Substitutions in a nanobody against a HicB-like antitoxin

The target is the HicB-like antitoxin of toxin-antitoxin system domain-containing protein from Faecalibaculum.

Target sequence: MTYQYPAAVFETEDGWTAVFPDLDGLTVSAATMEGLMEACREDMQAFLFAQKAQGAPLPQASGDITAQDVIRRYSLPYASGNMEEITVEA

Starting nanobody, numbered sequentially along the chain: EVKLVESGGGLVQPGGSLRLSCAASGFTFRYYILGWYRQTPGKQRDLVADIFSTGSTRYGDSVKGRFTISRDNTKNTVYLQMNSLKPEDTAVYYCAASLTLEFTDAYWGQGTQVTVSS

The two are predicted to dock like this:
Amino acid sequence: MTYQYPAAVFETEDGWTAVFPDLDGLTVSAATMEGLMEACREDMQAFLFAQKAQGAPLPQASGDITAQDVIRRYSLPYASGNMEEITVEA
Amino acid sequence: EVKLVESGGGLVQPGGSLRLSCAASGFTFRYYILGWYRQTPGKQRDLVADIFSTGSTRYGDSVKGRFTISRDNTKNTVYLQMNSLKPEDTAVYYCAASLTLEFTDAYWGQGTQVTVSS
């Protein structure tokens, strides 16, 4: 099974941070963009595994959310960011 | 076993200051969002402040400019410096740790009472 969720990605002083609006604001940080993408896949898989283990339905992925929407939703301290689609296979 | 242990609460006069500490164990501290929430009887817990793994911070509107959250990843400890305290800051203050900004499935401490009264 392939799972895909958007993440808002922000550059920080010490690296990168991603926030998943459909996964309760799951937040992932890394020093490099490549490290961020790998950590996003790992943490997303862990989140989805926990949802499945609890018998909970998986969250619906947003199709049209922007990084600015995510900043507003969580009052994030970033001026701008980019949306990335994160894909994992089970 | 995950543990979050708050300390530093107490009774203080209006205009005073307190510093809360929360010592954490049982998880990889540097990856988590750490936060302070507060609750008065009969009300929901309110976000006071949180701090990302990156050091970025968020504050509730009523405490902005008066409270400062910080973290020390070498001591697995998060702090809340509370200045210019007001009677409306009276609450039980909870330390929390989560990977999610909505603090779903978060770990919570048992709370520390802060009372601001003349």

All structures and binding outcomes here are computed predictions, not measurements.

1. Q: Does E102D cost us anything in binding? A: Yes, the predicted loss is large. In the binder's CDR3, E102 hydrogen-bonds to the target's Y74 and, backbone to backbone, to its D24. Aspartate keeps the charge but shortens the reach, and this candidate finds no reliable pose. The parent sequence stays.

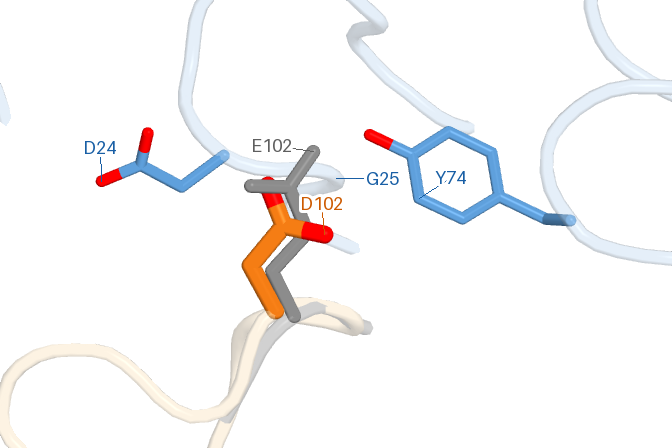
E102D beside target D24, G25 and Y74, with the old side chain gray, the new one orange and target residues blue. Each close-up shows one of several predicted models, with close polar atoms joined by dashes; only those that persist from model to model count as bonds in the text.

2. Q: Does the L101H candidate bind more tightly than the parent sequence? A: No, it is predicted to bind far less tightly. L101 nestles against target V19, G25 and Y74 while its backbone pairs with D24 and G25. Histidine yields no convincing placement, suggesting that a polar ring suits this niche poorly. Leucine stays.

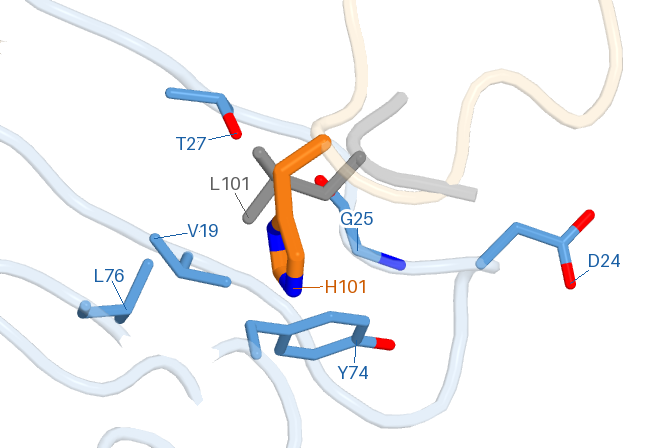
L101H laid onto the parent's pose, among target V19, D24, G25 and Y74.

3. Q: How would you describe the impact of L99N on binding? A: Negative, by prediction. L99 makes a backbone hydrogen bond with target T27, whereas asparagine only grazes target F49 and A50. The pose shifts, and binder S53 loses its bond to target S29. Leucine, which we keep, may help position the CDR3 backbone.

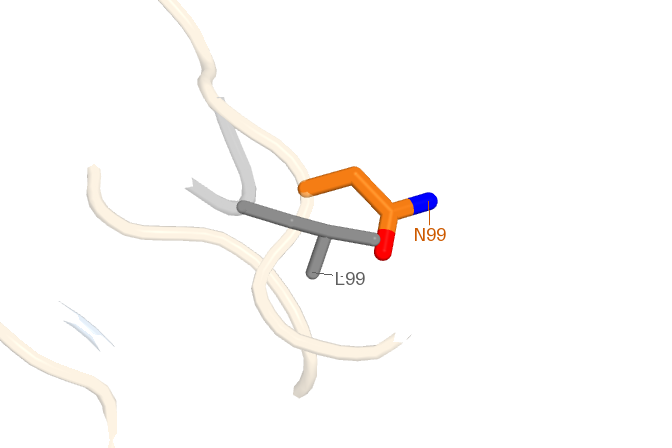
L99N, with the parent laid onto the candidate's pose.

4. Q: Should we worry that Y31R, T54D, S56N and E102D together might wreck binding? A: No, they are predicted to enhance it, and all enter the parent sequence. In CDR1, R31 forms a salt bridge with target D43, where tyrosine had no lasting contact. In CDR2, glancing contacts become firm: D54 meets target T12 and hydrogen-bonds to T17 and Y78, while N56 rests on target P77. D102 keeps target D24 but lets go of Y74. No substitution earns the credit alone, and E102D, damaging by itself, is tolerated in this company.

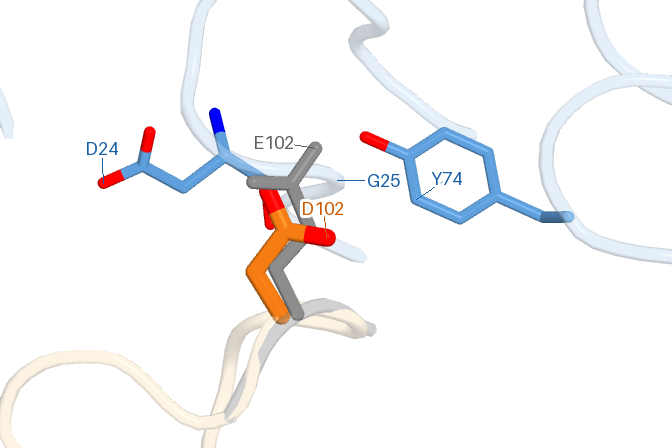
E102D with target D24, G25 and Y74.

5. Q: Gain, loss or no change from F52I? A: Essentially no predicted change, so F52 stays. Its ring in CDR2 lies against target L76, P77 and Y78, whereas isoleucine only brushes T27, L76 and Y78. Binder D102 gains contact with target Y74. A smaller hydrophobic side chain seems adequate here.

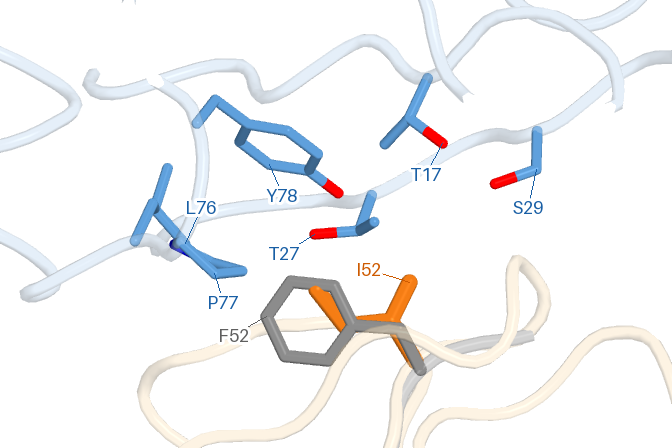
F52I near target T27, L76, P77 and Y78.

6. Q: Can you tell me if I33E compromises binding? A: Yes, severely in the prediction, so I33 stays. This CDR1 isoleucine only skims target T27, and glutamate presses closer. Binder D102 gains a hydrogen bond to target Y74, while binder D54 loses target T12. The contacts alone hardly explain the loss; partly burying an unpaired charge might.

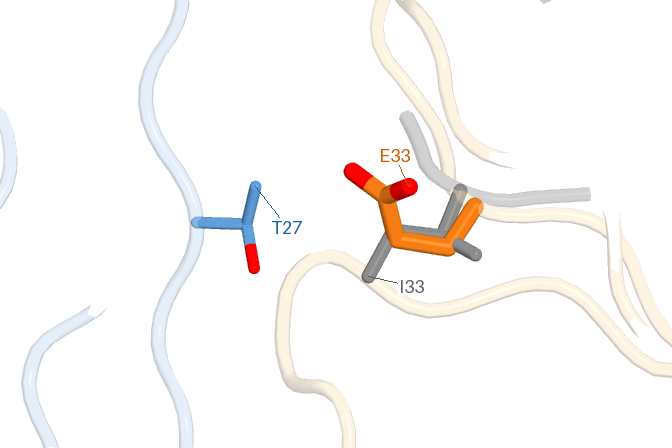
I33E beside target T27.

7. Q: Does F52T cost us anything in binding? A: Yes, predicted binding falls, and we keep F52. Threonine gives up target L76, P77 and Y78, and binder D54 leaves target T12, although binder N56 and D102 gain hydrogen bonds to target Y78 and Y74, respectively. Since isoleucine is tolerated, threonine is probably too small or too polar for this patch.

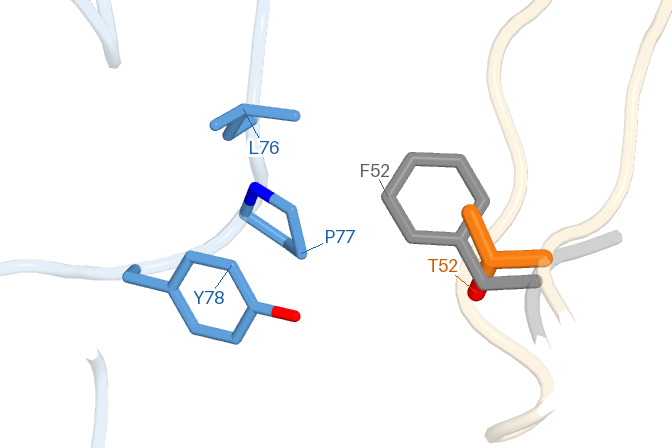
F52T with target L76, P77 and Y78.

8. Q: Does the L101I candidate bind more tightly than the parent sequence? A: No, its modelled binding is far weaker. The binder adopts a different pose, with residue 101 trading target V19, D24, G25 and Y74 for Q68, I71 and A79. Isoleucine is just as hydrophobic but branches nearer the backbone, so shape appears to matter too. L101 stays.

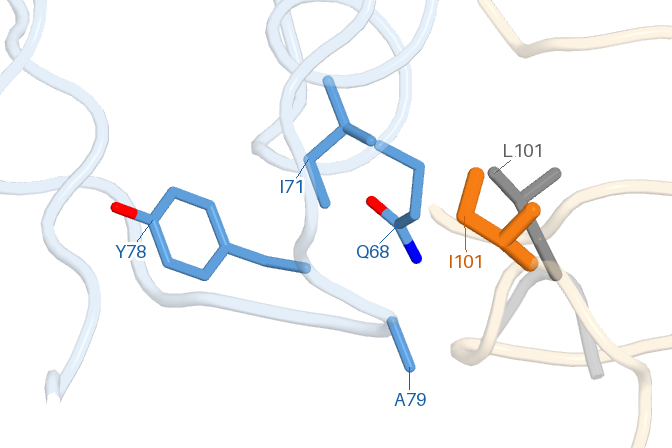
L101I near target Q68, I71 and A79, with the parent laid onto the candidate's pose.

9. Q: How would you describe the impact of D105Y? A: Positive, according to the prediction, and Y105 joins the parent sequence. Aspartate in CDR3 scarcely reaches target Q54. Tyrosine lies along A50 and Q54 of that target helix and hydrogen-bonds to Q51, plausibly because it offers both a broad ring and a polar tip.

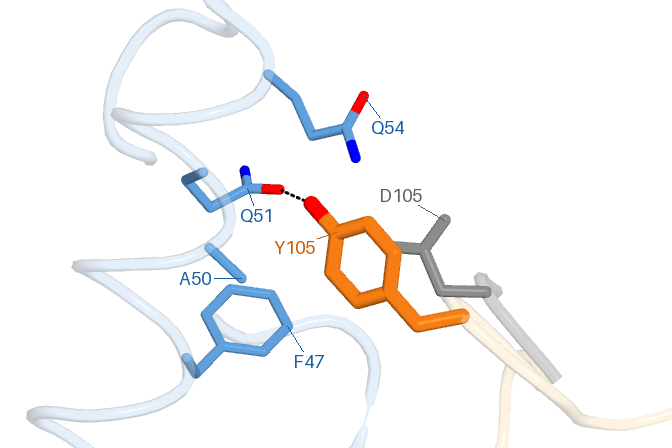
D105Y beside target F47, A50, Q51 and Q54.

10. Q: Should we worry that S53Y might wreck binding? A: Yes, binding is predicted to worsen greatly, so S53 stays. This CDR2 serine lightly touches target S29. Tyrosine leans on target T17 and S29, but neighboring binder D54 loses its contact with target T12 and its bond to T17. The ring probably crowds out a useful neighbor.

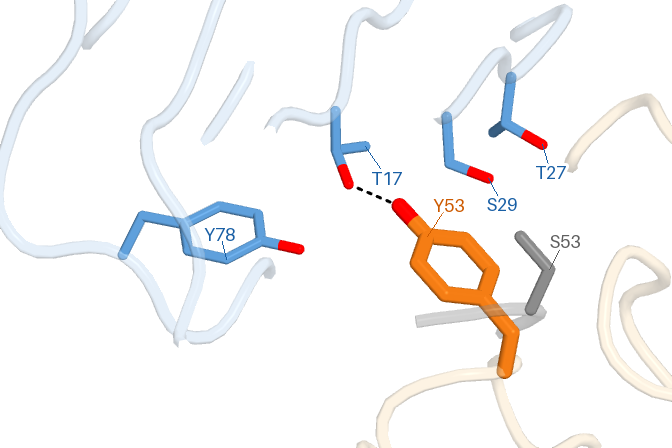
S53Y among target T17, T27, S29 and Y78.

11. Q: Gain, loss or no change from D54Y, D102E, T104L and Y105V together? A: A large predicted loss, and none is kept. Y54 exchanges target T12, T17 and Y78 for D14, S29, A30 and A31. L104 forfeits threonine's hydrogen bond to target D24, and V105 loses the target helix. E102 regains target Y74, and other contacts form elsewhere. Lost hydrogen bonds may explain the result, but we cannot single out one substitution.

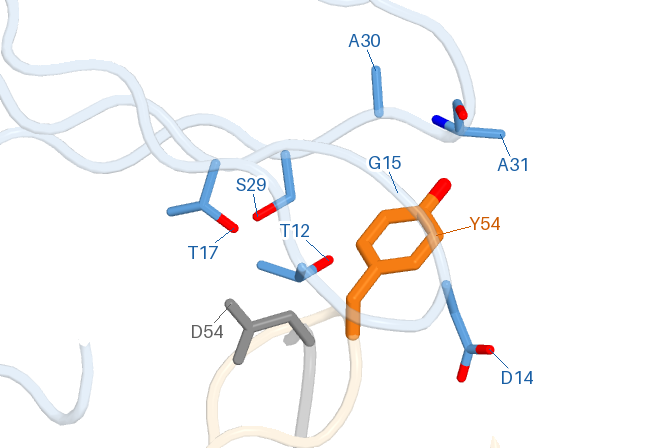
D54Y among target T12, D14, T17, S29, A30 and A31.

12. Q: Can you tell me if F103L compromises binding? A: It doesn't; predicted binding strengthens, and L103 enters the parent sequence. Neither residue holds a steady contact with the target, yet binder I33 now settles against target T27, and binder R58 against target P77. The effect seems indirect, perhaps through the shape of CDR3.

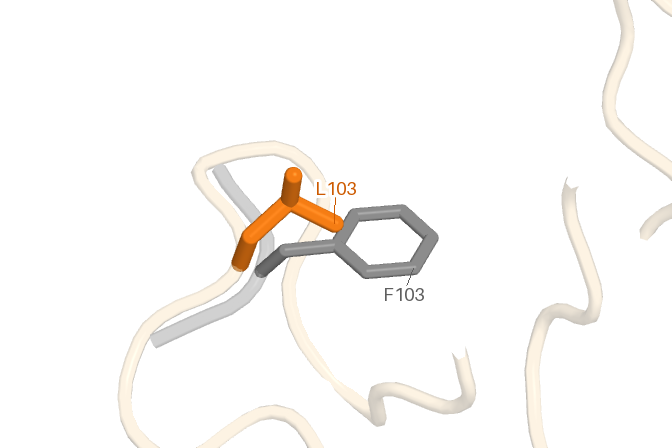
F103L, with no target residue near enough to draw.

13. Q: Does D102E cost us anything in binding? A: No cost; predicted binding holds, and D102 stays. In this parent sequence, either acid hydrogen-bonds to target Y74 and pairs with the backbone of target D24, despite the nearby like charge. Compared with the first candidate, this suggests that the importance of length depends on the rest of the binder.

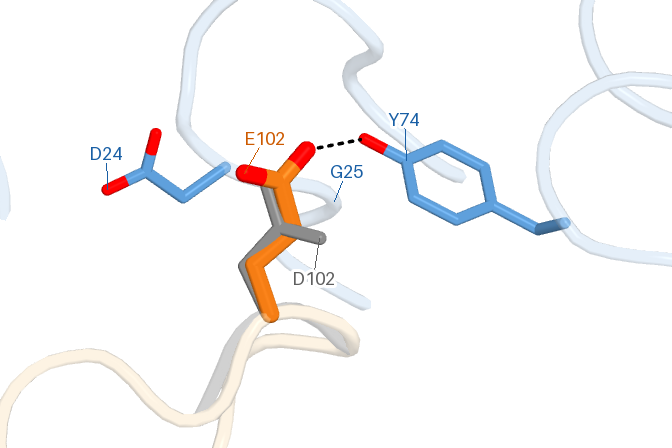
D102E with target D24, G25 and Y74.

14. Q: Does a candidate with R31I, N56S, D102E and Y105D bind more tightly than the parent sequence? A: No, about as tightly in the prediction, so none is adopted. I31 drops the salt bridge to target D43, D105 leaves the target helix, and binder T100 loses target F47. S56 touches target Y78 as well as P77, and E102 preserves aspartate's contacts. The contacts do not explain why these losses cost so little.

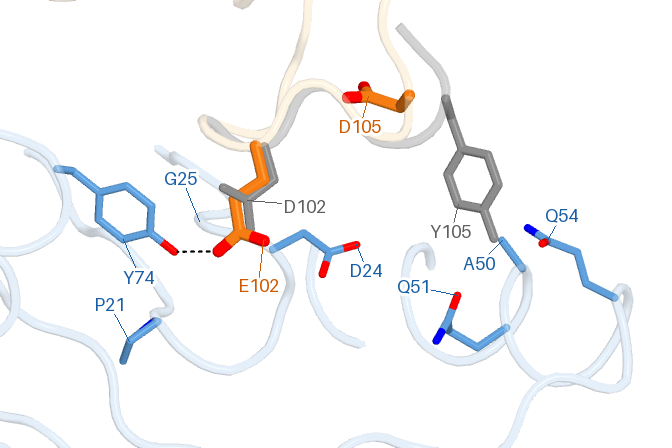
D102E and Y105D with target D24, Y74, A50, Q51 and Q54.

15. Q: How would you describe the impact of Y105D alone? A: Negligible, by prediction, and Y105 stays. Aspartate replaces the ring's contacts to target A50, Q51 and Q54 with a hydrogen bond to Q54. That bond may compensate, or tyrosine may matter less once L103 is present.

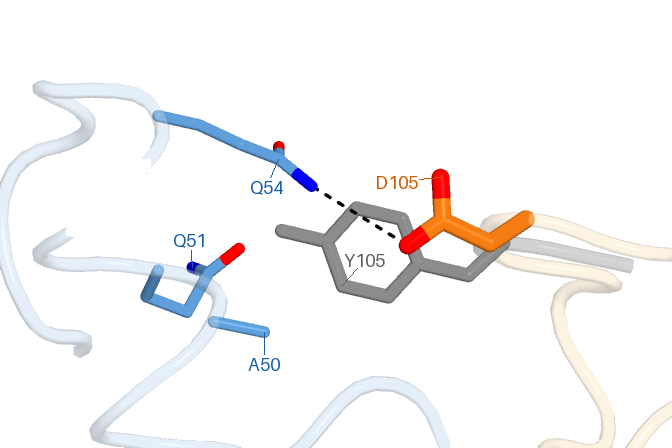
Y105D beside target A50, Q51 and Q54.

16. Q: Should we worry that R31N, I33L, R58Q and Y105R together might wreck binding? A: Yes, a steep decline is predicted, and the parent sequence stands. N31 loses target D43, L33 loses target T27, and Q58 lacks arginine's bond to the backbone of target Y74. R105 still bonds to target Q51 and meets F47. Binder F52 slips off target Y78, though contacts form elsewhere with target T27 and S29. Since positions 31 and 105 tolerate other substitutions, suspicion leans toward 33 or 58, without proof.

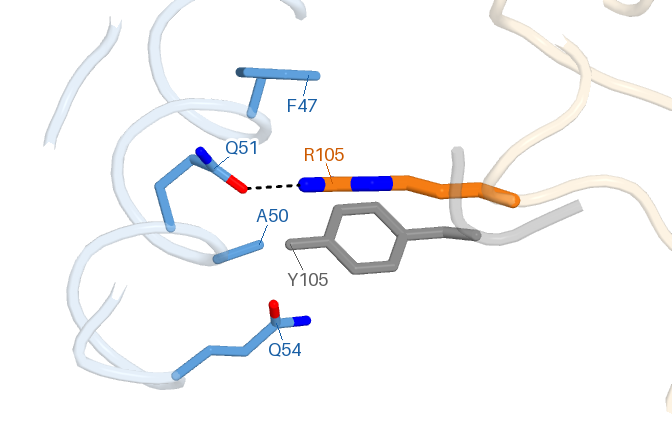
Y105R near target F47, A50, Q51 and Q54.

17. Q: Gain, loss or no change from T57N? A: No appreciable predicted change, so T57 stays. Both small polar residues merely brush target P77, suggesting that this CDR2 position contributes little.

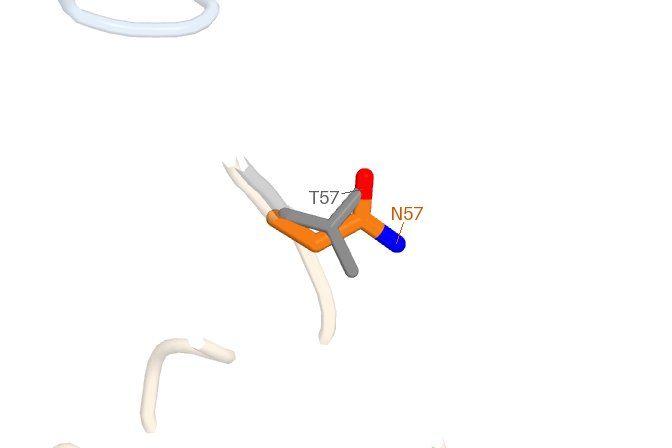
T57N, with no target residue near enough to draw.

The best design carries Y31R, T54D, S56N, E102D, F103L and D105Y. Its interface is modelled with confidence, and it is predicted to bind far better than the start.

Final sequence: EVKLVESGGGLVQPGGSLRLSCAASGFTFRRYILGWYRQTPGKQRDLVADIFSDGNTRYGDSVKGRFTISRDNTKNTVYLQMNSLKPEDTAVYYCAASLTLDLTYAYWGQGTQVTVSS

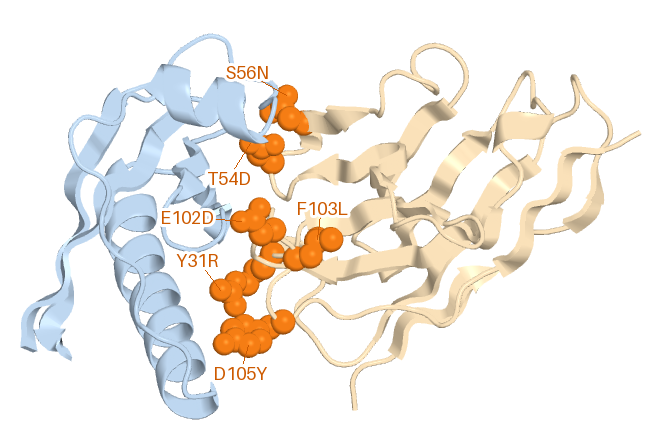
The final complex, target pale blue and binder pale orange, with side chains that differ from the start as orange spheres.

So what does this target want from a binder? The predictions favor a CDR3 whose backbone at 99, 101 and 102 pairs with target T27, G25 and D24. They favor leucine at 99 and 101, and leucine over phenylalanine at 103. Either acid serves at 102 in the improved binder, with T100 and T104 also lying against target D24.

In CDR2, they favor a hydrophobic residue at 52 facing target L76 to Y78 and a small one at 53. D54, bonding to target T17 and Y78, and R58, reaching the backbone of target Y74, look useful, though neither is tested alone. In CDR1, isoleucine at 33 suits target T27. Binder R31 and Y105 add contacts to target helices but appear dispensable in the final setting.

The predictions argue against glutamate at 33, threonine at 52, a bulky ring at 53, asparagine at 99, and histidine or even isoleucine at 101.